Biochemist: The target is a bacterial PemK/MazF family toxin from a type II toxin-antitoxin system: MHLSASLCVVSKDLFNRSTGLAIVCPITNTDRVFPFHVPIPKDSKLTGFIMVEQVKSVDFHSRRAKRIEHGNDELHSDVLSILDACIY

The starting binder is a nanobody: QVQLVESGGGLVQAGGSLRLSCAASGSTSGYLEMGWYRQAPGKQRELVATIYRSGGTNYADSVKGRFTISRDNAKNTVYLQMNSLKPEDTAVYYCRHLRRSGYYLDRYWGQGTQVTVSS

Modelled complex:
Amino acid sequence: MHLSASLCVVSKDLFNRSTGLAIVCPITNTDRVFPFHVPIPKDSKLTGFIMVEQVKSVDFHSRRAKRIEHGNDELHSDVLSILDACIY
Amino acid sequence: QVQLVESGGGLVQAGGSLRLSCAASGSTSGYLEMGWYRQAPGKQRELVATIYRSGGTNYADSVKGRFTISRDNAKNTVYLQMNSLKPEDTAVYYCRHLRRSGYYLDRYWGQGTQVTVSS
């Protein structure tokens, strides 16, 4: 699979299919040492930093969004923990 | 510095229950989540349950309705109540904390506690 720095999908499949949307966080290759950025582990197929503060919705069916759920539960949980801290 | 100590694992028959505990020593403010992961022989470590600072929870699909994560903030302890256990739940269970230290995220793991579910 070709991997590129683009978007991290955080929404569930049921939400995505039901709404036609995905809730995503963009990925950057720039390390800004910023509290809302989550580094992607170096043993991952993706590289970079997930910018949780830039969460947004996108058209699920027309986007080439990459999922981080491929055996990376820790990363997904970290992203959700930062998102939780952004809201509450 | 944080140290995590799991307890409550053991051998149980299918359909039985266990309650895991994870006590944190040296814990201070800054935590973002507490969680349980498990690893069965020959498999990748997987998330079981998470409780966020807000109190929100997230569960693996395979354990929804059977497992409940909870915490006691006064004791810096997180629990996993495991009901209706199946042989497929056999694994080493690890406690995990995520904490913010300034601009950095610190991750702490317990040593693990074995859960074995016999048929």

Where do they meet?

Structural biologist: Mainly along the target's acidic helix, D73 to A85, with nearby Y88 and a hydrophobic loop from V33 to F36. Numbering is sequential along each chain, not an antibody scheme. Structures and outcomes alike are computed rather than measured, with each effect inferred by comparing modelled interfaces.

Biochemist: What happens with binder substitutions Y to F at position 52, L to P at 98 and Y to F at 103?

Structural biologist: They are predicted to be strongly deleterious. In the parent sequence, Y52 lies against target L80, S81 and D84, L98 against target D78, and Y103 against the target loop. The variant cannot be placed reliably. Proline may distort the binder's CDR3 loop, but its effect is not isolated.

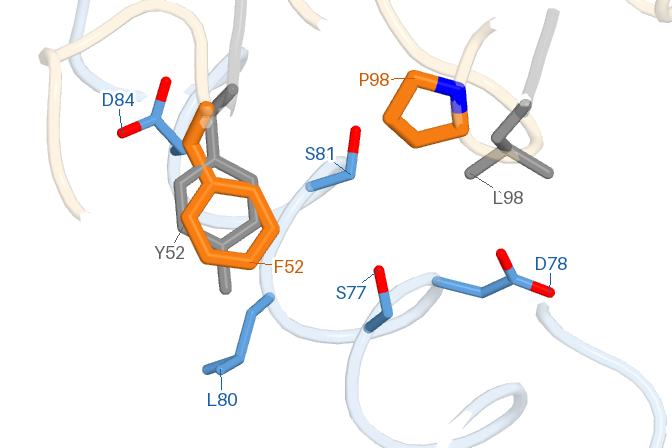
Y to F at 52 and L to P at 98 near target D78, L80, S81 and D84, with old side chains gray, new ones orange and target residues blue. Here and below, any dashes link polar atoms that lie close in one sampled model; the text goes by what most predictions agree on, which may be fewer bonds.

Biochemist: And S to Y at position 54, Y to N at 103 and R to K at 107?

Structural biologist: Also strongly deleterious in the prediction, with no dependable complex to inspect. The parent's S54 hydrogen-bonds to target D84, and its R107 forms a salt bridge with target D78. Tyrosine may be too bulky to replace that serine.

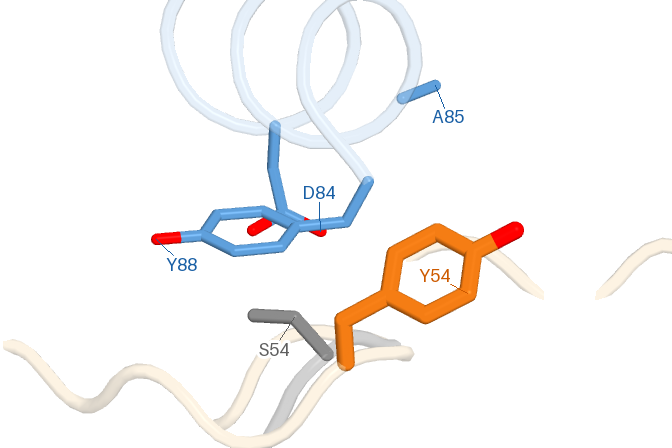
S to Y at 54 beside target D84, A85 and Y88.

Biochemist: What about Y to S at position 52 with S to R at 54?

Structural biologist: That pair is predicted to be strongly deleterious, again without a trustworthy placement. Removing both the aromatic ring and the serine that bonds to target D84 plausibly undermines the CDR2 loop's hold on the helix.

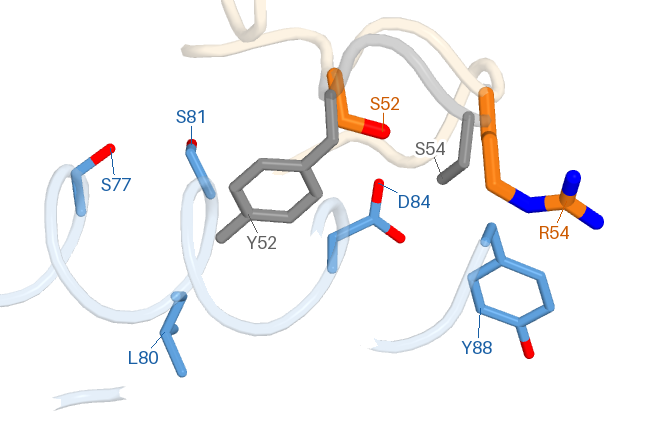
Y to S at 52 and S to R at 54 near target L80, S81, D84 and Y88.

Biochemist: E to S at position 33 with Y to F at 52?

Structural biologist: This variant is predicted to be beneficial and becomes the parent sequence. Binder E33 hydrogen-bonds to target S77 and S81 but sits near the like charge of target D78. Serine keeps the S81 bond and probably relieves that repulsion. F52 retains tyrosine's packing, while binder R96 gains a salt bridge to target E74. Neither substitution can take sole credit.

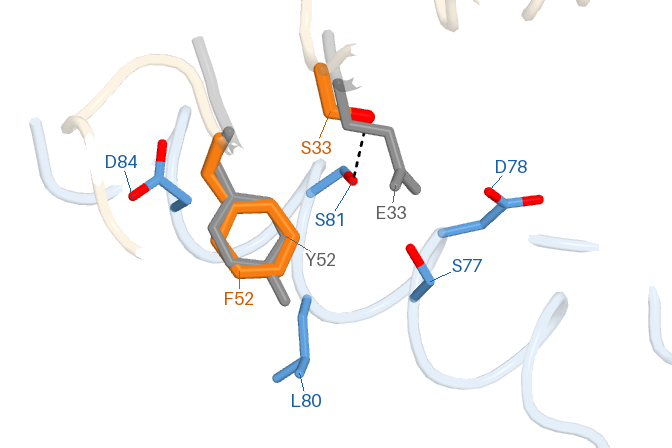
E to S at 33 and Y to F at 52 near target S77, D78, L80, S81 and D84.

Biochemist: How about Y to S at position 31, R to I at 100 and R to K at 107?

Structural biologist: The prediction is beneficial, so all three enter the parent sequence. Binder R100 rests on target P35, whereas isoleucine reaches F36 too, a plausible match for that nonpolar loop. K107 keeps the salt bridge to target D78 but drops the one to E74. Binder position 31 has no stable contact before or after.

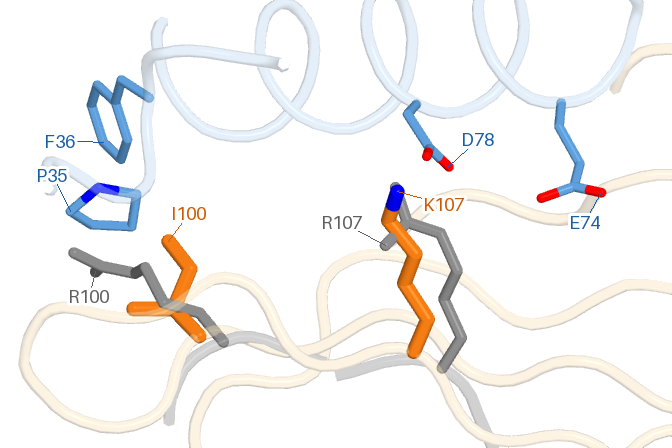
R to I at 100 and R to K at 107 with target P35, F36, E74 and D78.

Biochemist: R to M at position 53, S to F at 54 and Y to N at 104?

Structural biologist: Together they are predicted to be strongly deleterious. Binder positions 53 and 54 lose their hydrogen bonds to target D84, although F54 still meets target Y88. N104 only grazes target V33, where tyrosine packs. Both polar and nonpolar losses may contribute.

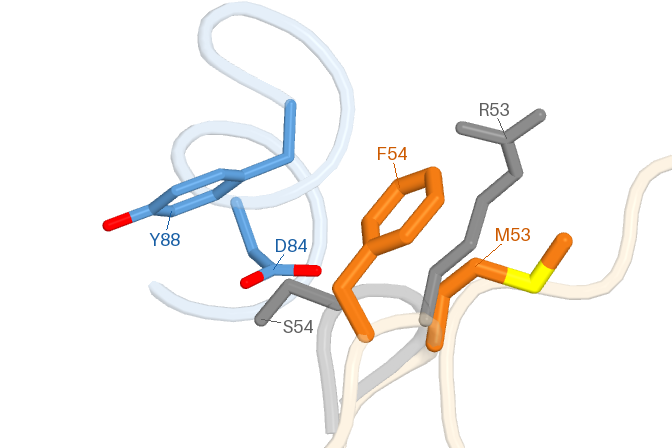
R to M at 53 and S to F at 54 beside target D84 and Y88.

Biochemist: And R to I at position 53 with L to Y at 98?

Structural biologist: A deleterious effect is predicted. I53 keeps the backbone bond to target D84 and adds packing around it, and Y98 adds a hydrogen bond to target D78. However, binder R96 loses its salt bridge to target E74, which may outweigh those gains.

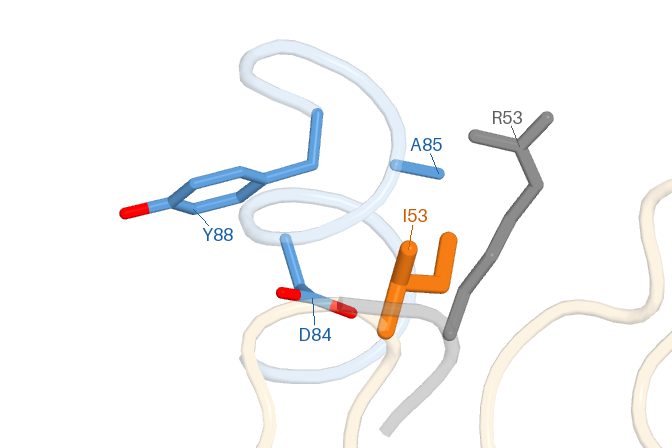
R to I at 53 with target D84, A85 and Y88.

Biochemist: What of S to Y at position 33 and L to I at 98?

Structural biologist: They are predicted to be strongly deleterious. Y33 trades serine's hydrogen bond to target S81 for one to D78, which I98 still touches. Binder T50 and R53 lose their bonds to the helix, and I100 leaves target F36, suggesting that the larger ring shifts the interface.

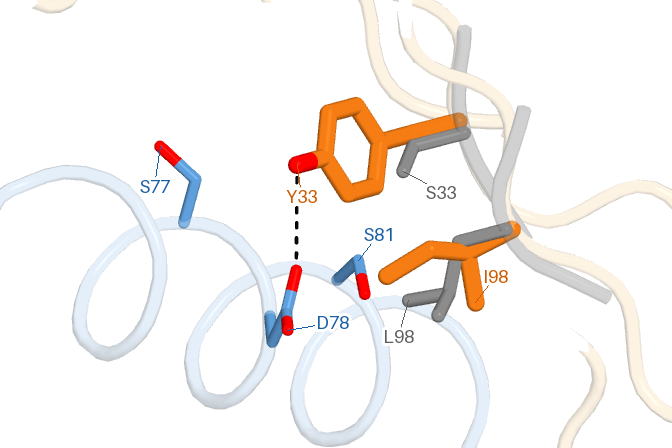
S to Y at 33 and L to I at 98 near target S77, D78 and S81.

Biochemist: S to R at position 54, again with L to I at 98?

Structural biologist: This one is computed to be deleterious. I98 adds contact with target S81, but R54 keeps only the packing against target Y88. The hydrogen bonds to target D84 disappear, and arginine forms no salt bridge to replace them.

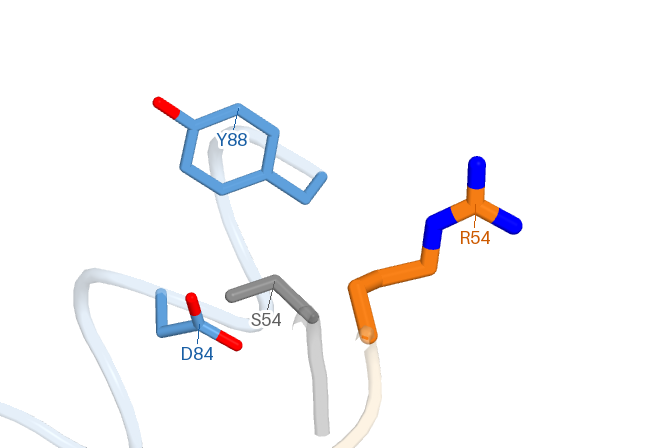
S to R at 54 beside target D84 and Y88.

Biochemist: N to L at position 58, L to S at 98 and Y to H at 103?

Structural biologist: The predicted effect is strongly deleterious. Binder position 58 stays marginal, and H103 gains a backbone hydrogen bond with target F34. But S98 gives up leucine's packing against target D78, and binder S33 and L105 lose helix contacts. Serine may be too small to fill that space.

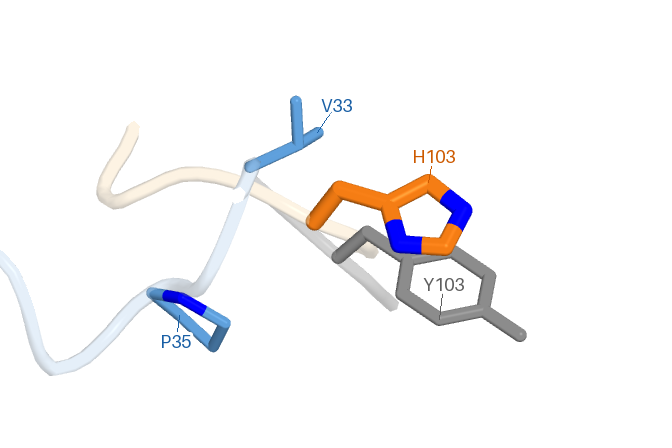
Y to H at 103 near target V33 and P35.

Biochemist: What about R to D at position 96 with L to F at 98?

Structural biologist: That is predicted to be strongly deleterious, and no reliable arrangement emerges. The parent's R96 pairs with target E74 and D78, so aspartate would probably replace attraction with repulsion. Phenylalanine might also crowd target D78.

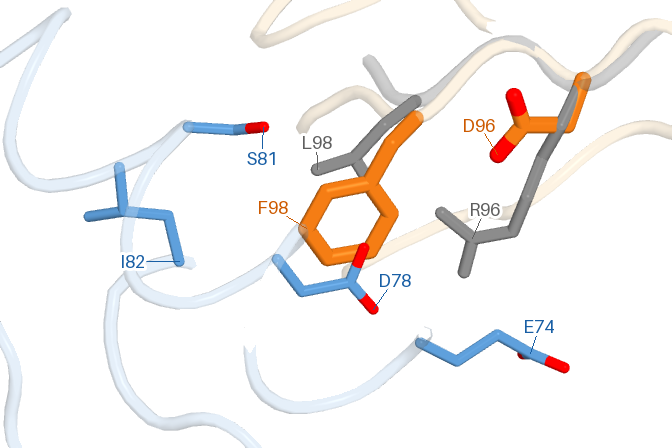
R to D at 96 and L to F at 98, overlaid on the parent's pose, near target E74, D78, S81 and I82.

Biochemist: Suppose we revert F to Y at position 52 and I to R at 100?

Structural biologist: The reversal is predicted to be deleterious. Y52 touches the same residues as phenylalanine, while R100 hydrogen-bonds to the backbone of target P35 but loses F36. Nonpolar packing may matter more there, although the tyrosine hydroxyl could also carry a cost.

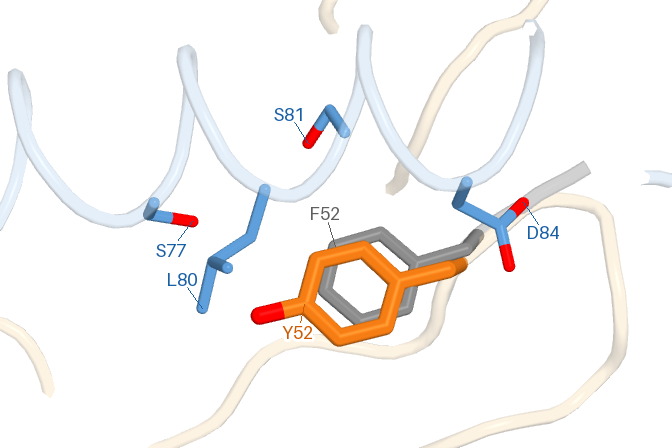
F to Y at 52 with target S77, L80, S81 and D84.

Biochemist: F to N at position 52 and Y to V at 104?

Structural biologist: Deleterious, according to the prediction. N52 keeps contact with target D84 but not L80 or S81, and V104 no longer packs against target V33. The smaller side chains seem to cover these surfaces less well.

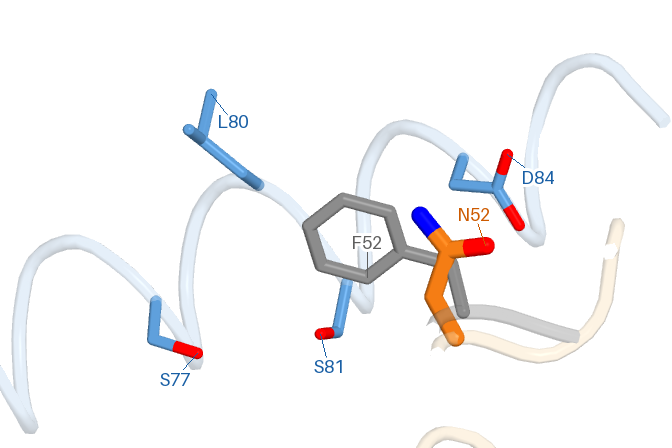
F to N at 52 near target L80, S81 and D84.

Biochemist: And F to L at position 52 with Y to W at 104?

Structural biologist: That pair is predicted to be deleterious too. W104 preserves the contact with target V33, but L52 misses target L80, and binder T50 loses its bond to target S77. Hydrophobicity alone may not suffice at 52.

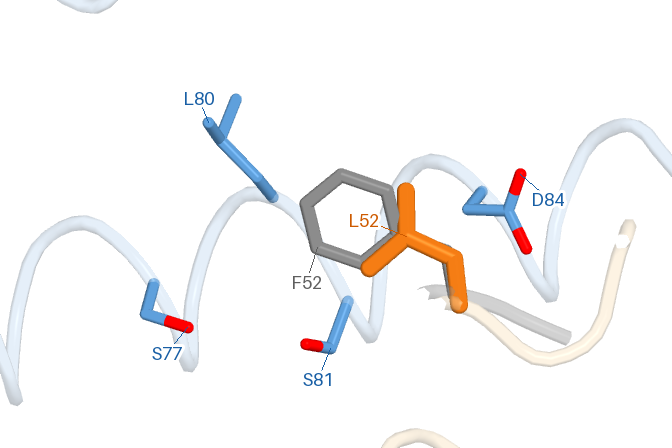
F to L at 52 beside target S77, L80, S81 and D84.

Biochemist: I to F at position 100, L to F at 105 and K to H at 107?

Structural biologist: A strongly deleterious result is predicted. F105 keeps target I82 and adds P35, but F100 loses target F36. Histidine, usually uncharged, hydrogen-bonds to target D78 in place of lysine's salt bridge, probably a poorer match for this acidic patch.

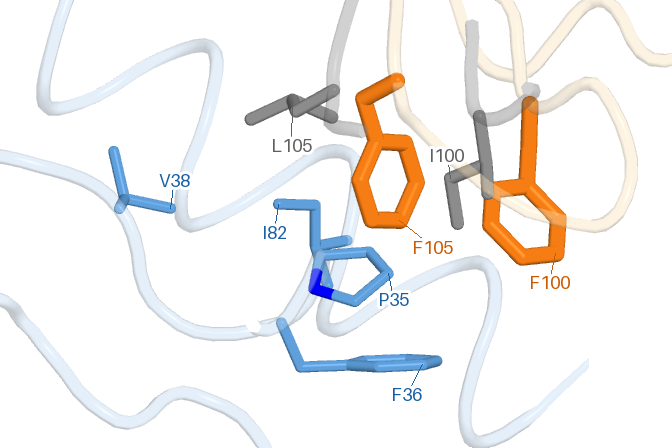
I to F at 100 and L to F at 105 with target P35, F36, V38 and I82.

Biochemist: How about S to H at position 33, S to R at 54 and L to P at 105?

Structural biologist: They are predicted to be strongly deleterious. The parent's serines bond to target S81 and D84, and its L105 rests on target I82. The variant's placement is too uncertain for contacts to explain the result.

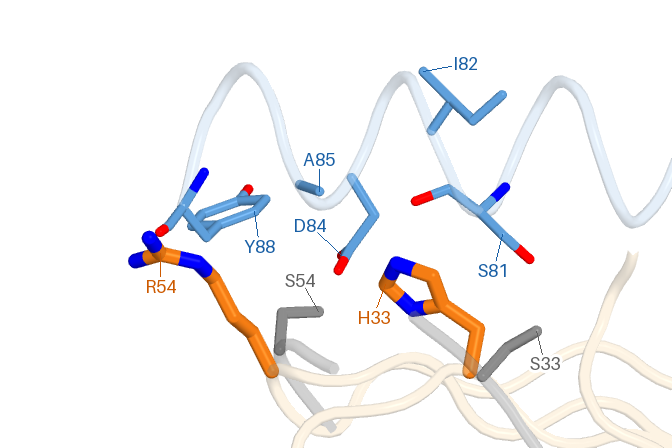
S to H at 33 and S to R at 54, overlaid on the parent's pose, near target S81, D84 and Y88.

Biochemist: F to L at position 52 with S to T at 54?

Structural biologist: The prediction is deleterious. L52 again misses target L80. Threonine's hydroxyl still bonds to target D84, but the backbone bonds from binder positions 53 and 54 vanish, perhaps because the loop shifts.

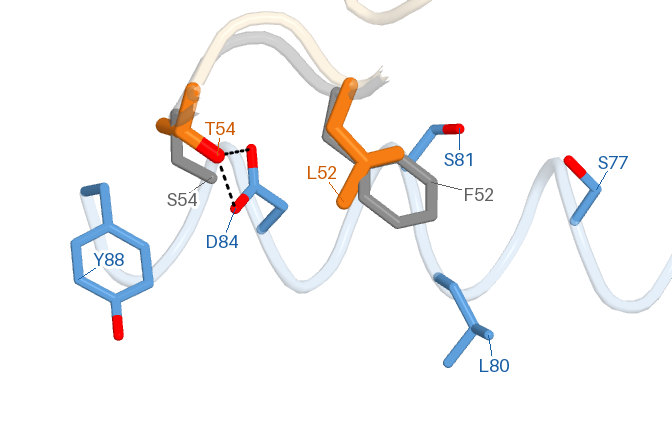
F to L at 52 and S to T at 54 near target L80, S81, D84 and Y88.

Biochemist: And F to Y at position 52, I to R at 100 and K to R at 107?

Structural biologist: This variant is predicted to be deleterious. Y52 keeps the helix packing and R107 the salt bridge to target D78. R100 again lacks contact with target F36, and binder R53 loses its bond to target D84, either of which may contribute.

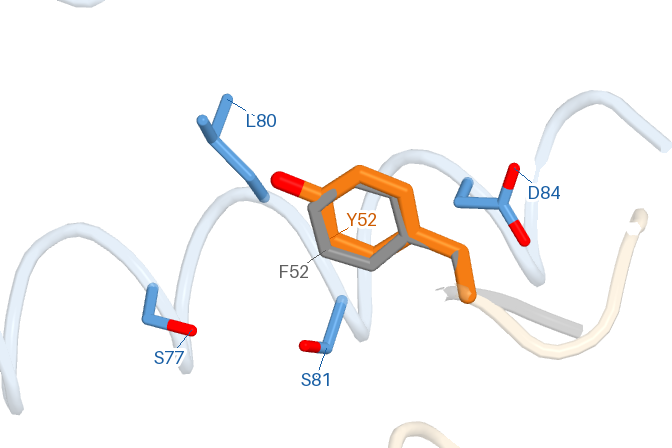
F to Y at 52 beside target L80, S81 and D84.

Biochemist: Which design comes out best, and what does this target want?

Structural biologist: The best carries S31, S33, F52, I100 and K107: QVQLVESGGGLVQAGGSLRLSCAASGSTSGSLSMGWYRQAPGKQRELVATIFRSGGTNYADSVKGRFTISRDNAKNTVYLQMNSLKPEDTAVYYCRHLRISGYYLDKYWGQGTQVTVSS

It is predicted to be far better than the start, with moderate confidence in its interface.

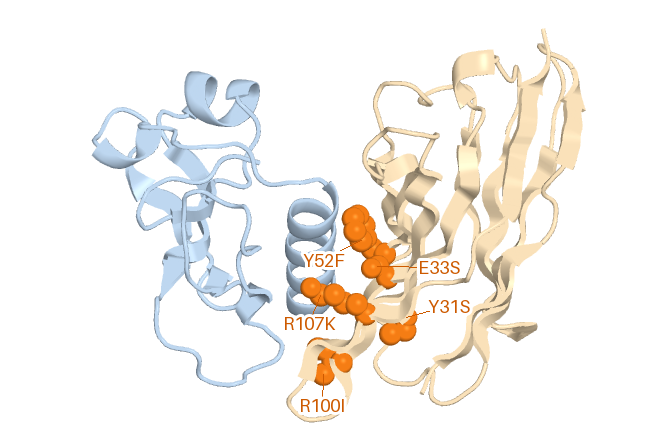
The whole final complex, with the target pale blue, the binder pale orange and side chains that differ from the start as orange spheres.

Structural biologist: The predictions favor positive charges at binder positions 45, 96 and 107, facing target E74 and D78. They favor small hydroxyl side chains at binder 33, 50 and 54, bonding to target S81, S77 and D84 respectively. For packing, they favor binder F52, L98 and L105 against the helix, I100 against target P35 and F36, and Y104 against target V33.

Because the substitutions come in groups, these individual preferences are inferences. On that basis, avoid acidic residues facing the target's acidic helix, bulky replacements for binder S33 and S54, prolines in CDR3, and smaller side chains at binder 52 and 104.